# Reading mutations in a minibinder against azurin

The starting design is a 64-residue minibinder that lays two helices against azurin from Alkalisalibacterium limincola.

Target sequence: MESKMKLAAKLSILAAGLLASQFAFAANCSLTIDSNDAMQFSTDALTVDASCSEVELTLTHSGTLPRNAMGHNWVLATDADAQAAYQDGMQAGIDNEYVKPGDTRVIAYTPVIGGGESTTITFSLDQLEVGGKYTFFCSFPGHFALMKGQFHVTDGG

Starting binder: DKLEEILENFEANSPEIIKVFAKKFKRAKERGEDAEAIEKIRAEKREMMEETFQFYLREFEKNA

Predicted starting complex, target first:
Amino acid sequence: MESKMKLAAKLSILAAGLLASQFAFAANCSLTIDSNDAMQFSTDALTVDASCSEVELTLTHSGTLPRNAMGHNWVLATDADAQAAYQDGMQAGIDNEYVKPGDTRVIAYTPVIGGGESTTITFSLDQLEVGGKYTFFCSFPGHFALMKGQFHVTDGG
Amino acid sequence: DKLEEILENFEANSPEIIKVFAKKFKRAKERGEDAEAIEKIRAEKREMMEETFQFYLREFEKNA
Repeated sequence: MESKMKLAAKLSILAAGLLASQFAFAANCSLTIDSNDAMQFSTDALTVDASCSEVELTLTHSGTLPRNAMGHNWVLATDADAQAAYQDGMQAGIDNEYVKPGDTRVIAYTPVIGGGESTTITFSLDQLEVGGKYTFFCSFPGHFALMKGQFHVTDGG
Repeated sequence: DKLEEILENFEANSPEIIKVFAKKFKRAKERGEDAEAIEKIRAEKREMMEETFQFYLREFEKNA
């Protein structure tokens, strides 16, 4: 009787520790990705847990070149839509952050930034599914070929 | 002037593309990468230069 109560208390402490771990894991709803003067993102994959109701994405640019010469943004679309959204975004011009105004294929996007700058956006996972096929990319003219990756939504981190 | 802005952006962008790919070729040579890898880099450069030129050309046509 007493040892079972002590075991239950230990399991409660372990459960609280697991909840704290889930709370620390839920902090993975904030992502950072860097970019540079070599037309590279710092990674070709980003992952968030489906329990994140919103994602905070920070894009940095560690280079020195200006926005009009080596500008970068971060644009998210399905794999199927990414190329078309890029083409239309490129044509929309830098004043529209190289994103077509009102483009429903674009799930989220940052402004275009130059070297030494950073930008942060928040977007909902409501449109996204675990195991869905999503591409993130830079839509600055010509950059898509070198600056793209996979955005993963998982159900266990 | 819109045309002047378009030209300024093209002149700022084009040399940087060339520099990026020059560094990619240099690194590939240093790593001893084979002819297939070198040709992939050439294809990437060709695609990027073509897209950038076509974008610039369309912007001039729209504003001419």

Helix 1 runs along azurin's Met39, Leu65, Asn68 and Ala69. Helix 2 covers azurin's Tyr86, Met90 and Gln91 and the stretch from Pro141 to Leu146. All structures and changes in binding described here come from computation, not measurement. Each step mutates the running best, which is replaced only when a variant outscores it.

## Step 1: A12Y + E16S + V20Q

Q: Binder Ala12, Glu16 and Val20 touch target Ala69, Leu65 and Ala38/Met39, respectively. How does replacing them play out?

A: Predicted binding is reduced, and the variant cannot be placed reliably. Losing nonpolar contact along helix 1 may contribute.

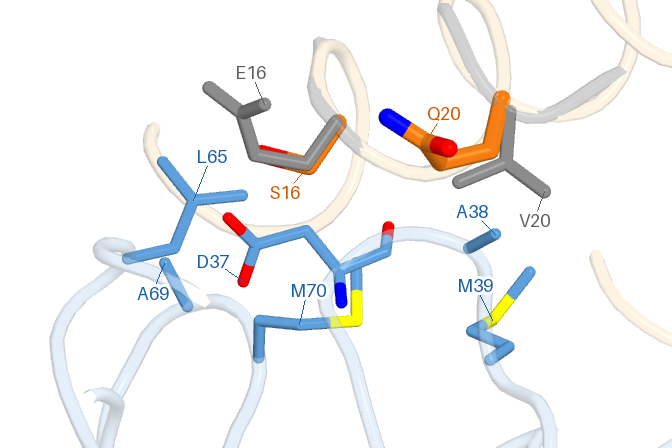
V20Q and E16S on the earlier pose near target Met39 and Leu65, with old side chains gray, new ones orange and target residues blue. Here and below, any dashes link polar atoms that lie close in one sampled model; the text counts only contacts that most of the models share.

## Step 2: E16K + E51D

Q: Binder Glu16 rests on target Leu65, and Glu51 hydrogen-bonds to target Tyr86. What comes of reversing one charge and shortening the other side chain?

A: Predicted affinity falls sharply. No dependable pose emerges, so neither mutation can be singled out.

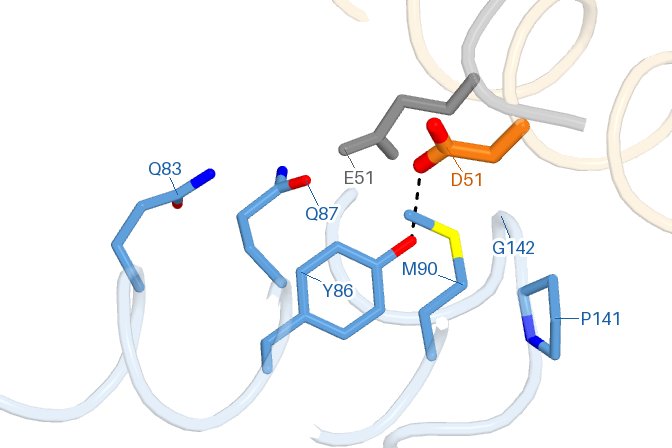
E51D near target Tyr86, Gln87 and Met90.

## Step 3: L3Q + A12K + E51D

Q: Binder Leu3 has no lasting contact, Ala12 touches target Ala69, and Glu51 bonds to target Tyr86. What do these mutations do together?

A: The modelled interface improves greatly, making this the running best. Gln3 stays clear, Lys12 adds target Pro66, and Asp51 keeps its bond while adding target Met90. Lysine's longer reach may help, though no mutation is isolated.

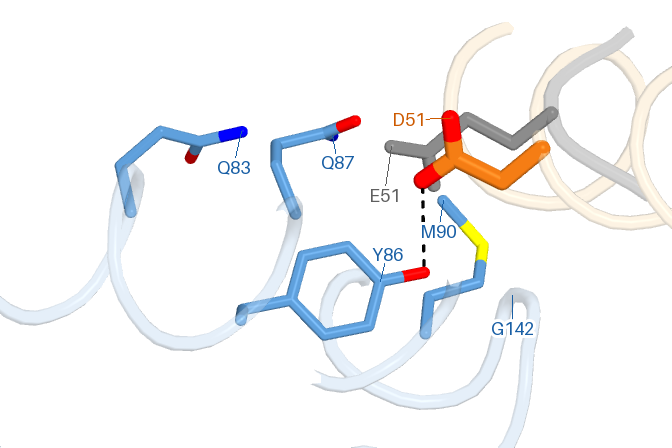
E51D beside target Tyr86 and Met90.

## Step 4: E16K + F55N + N63H

Q: Binder Glu16 now touches target Leu65 and Met70, Phe55 lies against target Tyr98 and Pro141, and Asn63 is free of the target. What happens?

A: The predicted effect is strongly negative, and the pose is uncertain. Removing an aromatic ring from a hydrophobic patch is one plausible cause.

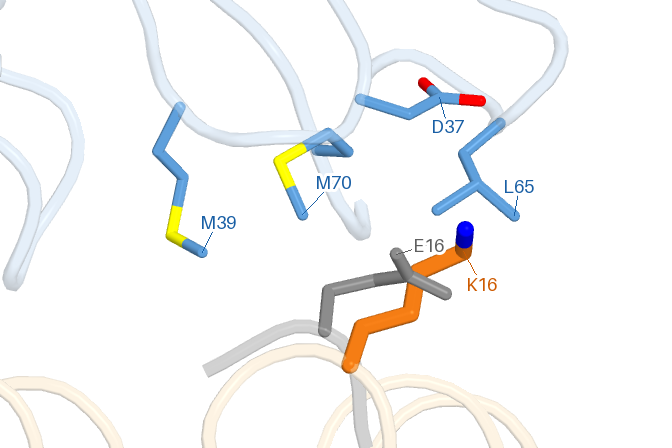
E16K near target Met39, Leu65 and Met70.

## Step 5: E44T + L57I

Q: Binder Glu44 leans on target Leu146, while Leu57 makes no regular contact. How do two beta-branched replacements fare?

A: The variant is far inferior by the score. Thr44 touches target Ala145 as well as Leu146, Ile57 stays clear, and binder Lys12 loses target Pro66. Beta-branched residues suit helices less well, which may matter here.

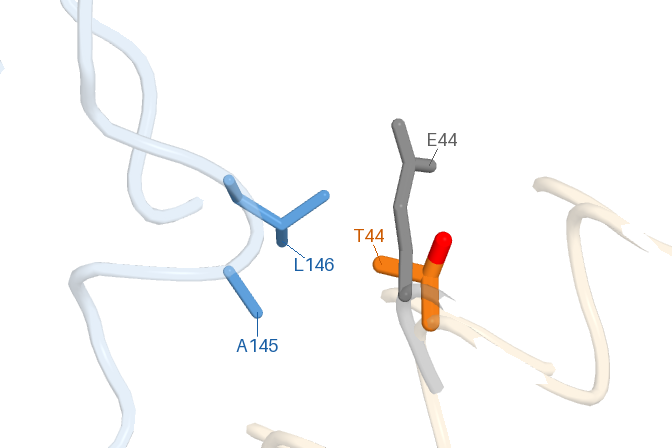
E44T beside target Ala145 and Leu146.

## Step 6: E5Q + F21Y + E44T

Q: Binder Glu5 grazes target Asn68, while Phe21 and Glu44 both touch target Leu146. Which way does the prediction move?

A: Predicted affinity falls. The binder shifts: Tyr21 keeps Leu146, Thr44 only brushes target Ala145, and Gln5 loses contact. Both threonine variants lose ground, suggesting that glutamate suits position 44 better.

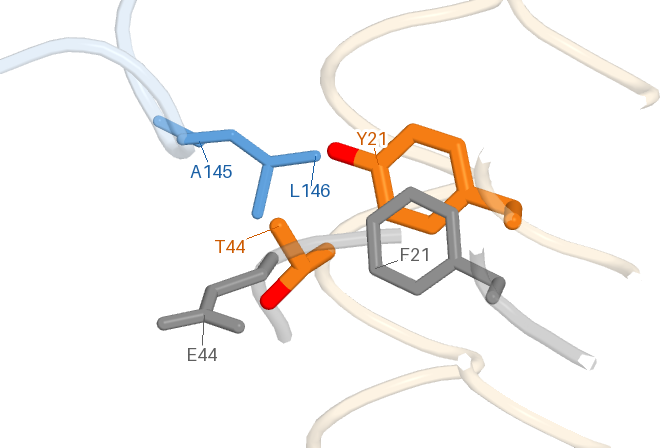
F21Y and E44T near target Ala145 and Leu146.

## Step 7: E5Y + D51I + F55Y

Q: Binder Glu5 skims target Asn68, Asp51 bonds to target Tyr86, and Phe55 meets target Tyr98 and Pro141. What is the effect of these bulkier residues?

A: The modelled interface deteriorates badly, leaving no trustworthy pose. Isoleucine cannot make aspartate's side-chain hydrogen bond, and tyrosine's hydroxyl may fit poorly at 55.

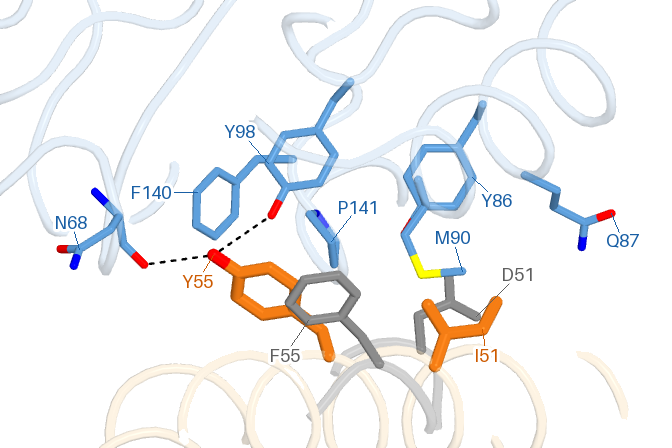
D51I and F55Y near target Tyr86, Met90, Tyr98 and Pro141.

## Step 8: E5Q + E16N + F55M

Q: Binder Glu5 is just within reach of target Asn68, Glu16 touches target Leu65 and Met70, and Phe55 covers target Tyr98 and Pro141. What follows?

A: Predicted binding is much reduced, with no settled placement. Flexible methionine may be a poor substitute for a flat ring, although the other mutations could be responsible.

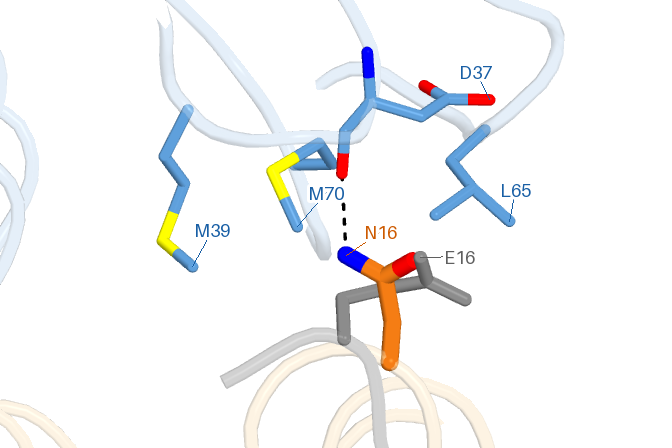
E16N near target Leu65 and Met70.

## Step 9: V20A + T52L

Q: Binder Val20 sits on target Ala38 and Met39, and Thr52 brushes target Pro141 and Gly142. What if one shrinks and the other grows?

A: Predicted affinity falls steeply. In a shifted pose, Ala20 meets target Leu146 and Leu52 meets target Met39 and Gly142. Binder Glu44 gains a salt bridge to target Lys148, but Lys12 loses target Pro66 and Ala69. Leucine's bulk may displace helix 1.

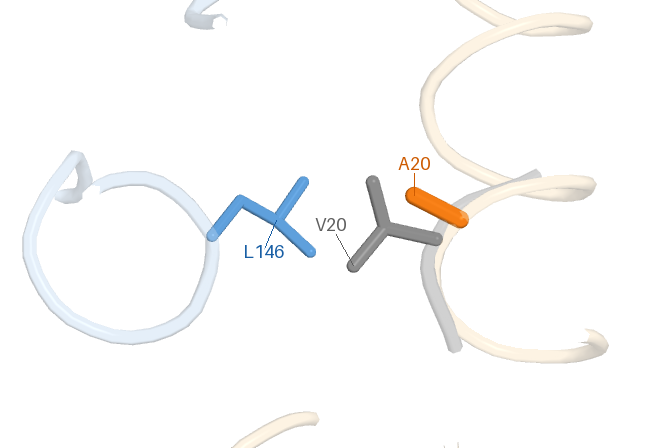
V20A near target Leu146, with the old binder laid onto the new pose.

## Step 10: E11K + E61I

Q: Neither binder Glu11 nor Glu61 holds a contact with azurin. What does replacing these acids do?

A: The predicted effect is positive, and this becomes the running best. Neither new residue engages the target, so contacts do not explain the gain. Reduced negative charge is one possibility.

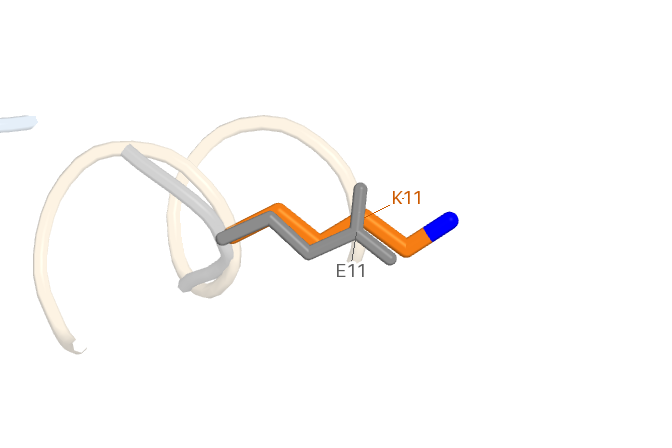
E11K, with no target residue close enough to draw.

## Step 11: T52A + F55N

Q: Binder Thr52 lightly touches target Pro141 and Gly142, and Phe55 presses on target Tyr98 and Pro141. How do smaller residues perform?

A: By the score they are far inferior, and the docking is unreliable. Both mutations remove bulk near Pro141, possibly leaving that patch uncovered.

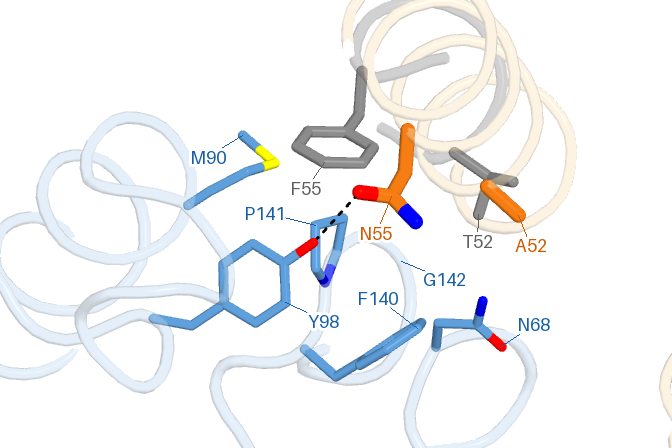
F55N and T52A near target Tyr98, Pro141 and Gly142.

## Step 12: K12I + E16K

Q: Binder Lys12 touches target Pro66 and Ala69, and Glu16 touches target Leu65 and Met70. What results from this pair?

A: Predicted binding is improved, and both mutations join the running best. Ile12 only grazes target Leu65, Ala69 and Met70, while Lys16 lies on target Met39 and Met70. Binder Asn9 gains a hydrogen bond to target Asn68's backbone, and Asn13 one to target His143. Helix 1 seems better seated. E16K also appeared in steps 2 and 4, so its value probably depends on the surrounding sequence.

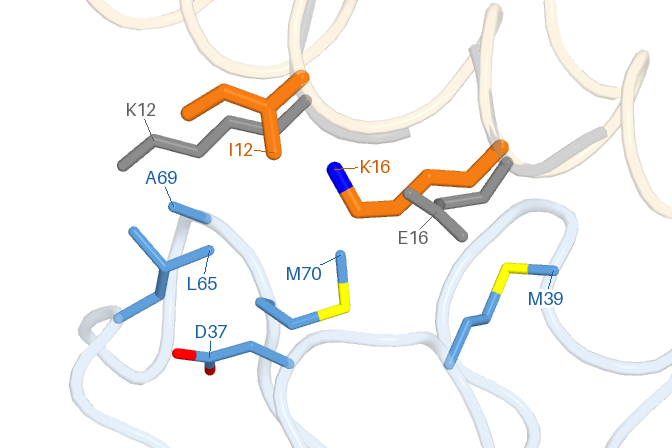
E16K and K12I near target Met39, Ala69 and Met70, with the old binder laid onto the new pose.

## Step 13: E5K + N9Q + F21P

Q: Binder Glu5 and Asn9 now hydrogen-bond to target Asn68, and Phe21 touches target Ala145. How does the design respond?

A: The modelled interface deteriorates severely, with no credible pose. Proline probably disrupts helix 1, and the other mutations may disturb the bonds to Asn68.

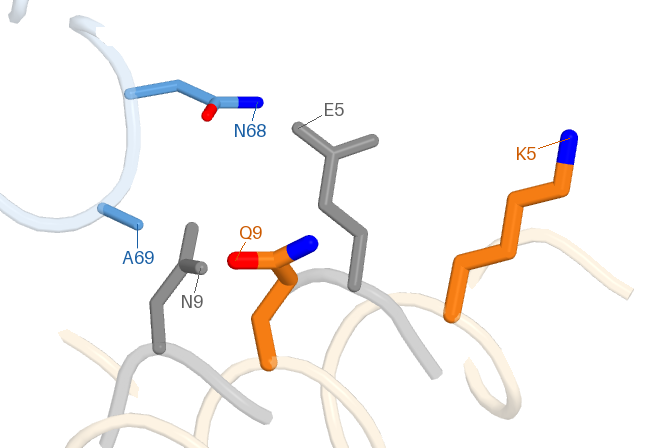
N9Q and E5K near target Asn68 and Ala69.

## Step 14: K19E + F55N

Q: Binder Lys19 has no stable contact, while Phe55 spans target Met90, Tyr98 and Pro141. What is the outcome?

A: Predicted affinity falls a long way. Glu19 stays clear, Asn55 keeps only Pro141, and the helix 1 bonds gained in step 12 disappear. Asparagine appears too small and polar for this patch.

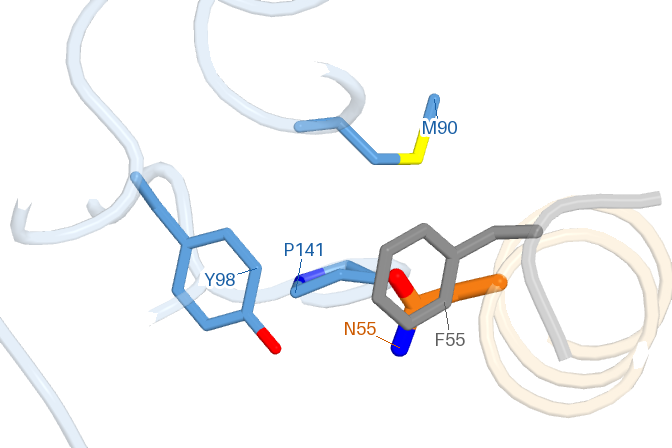
F55N near target Met90, Tyr98 and Pro141.

## Step 15: E47Q + E50K + T52A

Q: Binder Glu47 hydrogen-bonds to target Gln83 and Gln87, Glu50 is unengaged, and Thr52 skims target Pro141 and Gly142. What do the mutations bring?

A: The predicted effect is heavily negative, and the binder's position is unclear. Neutral glutamine may accept hydrogen bonds less strongly than glutamate, though it is not tested alone.

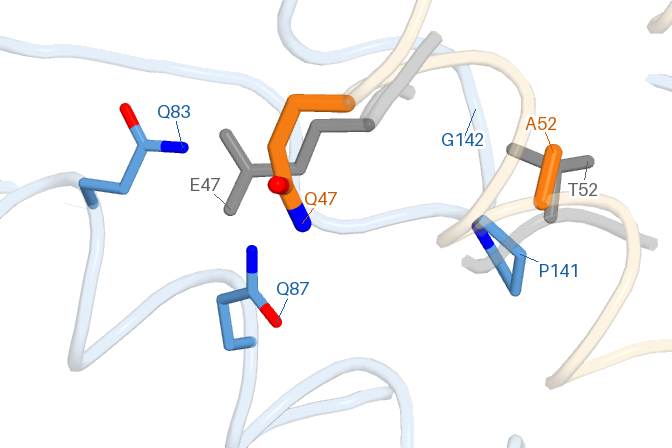
E47Q and T52A near target Gln83, Gln87, Pro141 and Gly142.

## Step 16: I17L + K24H + E47S

Q: Binder Ile17 nestles against target Met39 and Gly142, Lys24 bonds to target Ala145's backbone, and Glu47 bonds to target Gln83 and Gln87. What happens on replacing them?

A: Predicted binding is greatly reduced, and no pose is convincing. Histidine and serine may be too short to preserve those bonds.

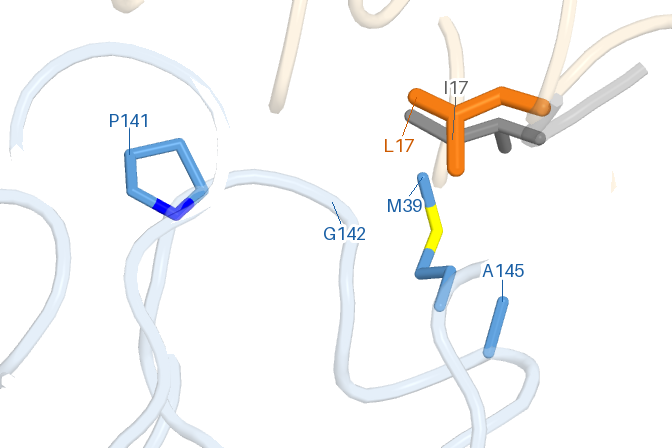
I17L near target Met39 and Gly142.

## Step 17: F55N + N63H

Q: Binder Phe55 covers target Met90, Tyr98 and Pro141, while Asn63 makes no lasting contact. How does this variant compare?

A: It is far inferior by the score. Asn55 again retains only Pro141, His63 stays clear, and binder Glu47 loses its bond to target Gln87. The missing ring is the likeliest cause.

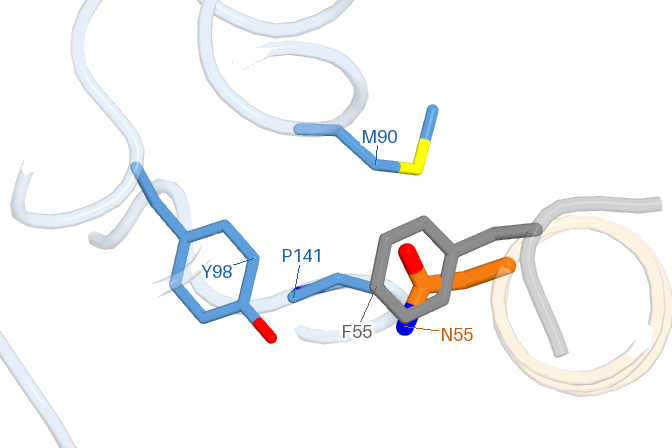
F55N beside target Met90, Tyr98 and Pro141.

## What azurin wants from a binder

The best design comes from step 12 and differs from the start by L3Q + E11K + A12I + E16K + E51D + E61I. Its predicted binding is much improved, and its interface is modelled with confidence.

Final binder: DKQEEILENFKINSPKIIKVFAKKFKRAKERGEDAEAIEKIRAEKREMMEDTFQFYLREFIKNA

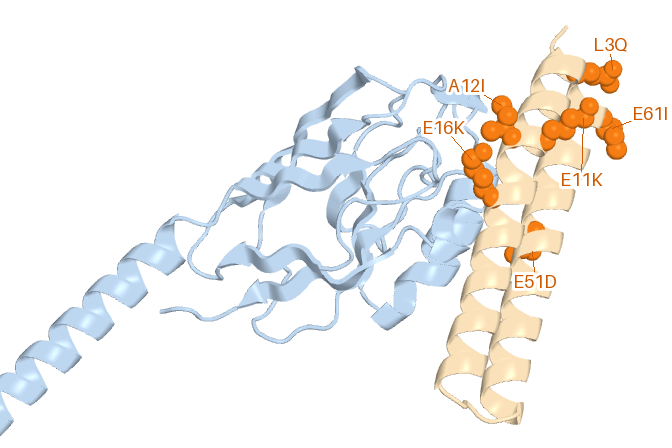
The final complex, with azurin pale blue, the binder pale orange and side chains that differ from the start as orange spheres.

The predictions favor a hydrophobic center. Binder Phe55 covers target Met90, Tyr98 and Pro141, and every variant replacing it fares much worse, though always with other mutations present. Binder Ile17, Val20, Phe21 and Met48 add nonpolar contact across target Met39 and the stretch from Gly142 to Leu146. Alongside Ile12, the long chain of binder Lys16 lies on target Met39 and Met70.

Around that center, the models favor polar side chains with the reach to hydrogen-bond. On helix 1, Glu5 and Asn9 bond to target Asn68, Asn13 to target Ala69 and His143, and Lys24 to target Ala145. On helix 2, Glu47, Asp51 and Arg58 engage target Gln83, Gln87 and Gln91.

With the caution that mutations were tested in groups, the predictions argue against a small polar residue at binder position 55, threonine at 44, alanine or leucine at 52, proline within helix 1, and giving up the acids at 47 and 51.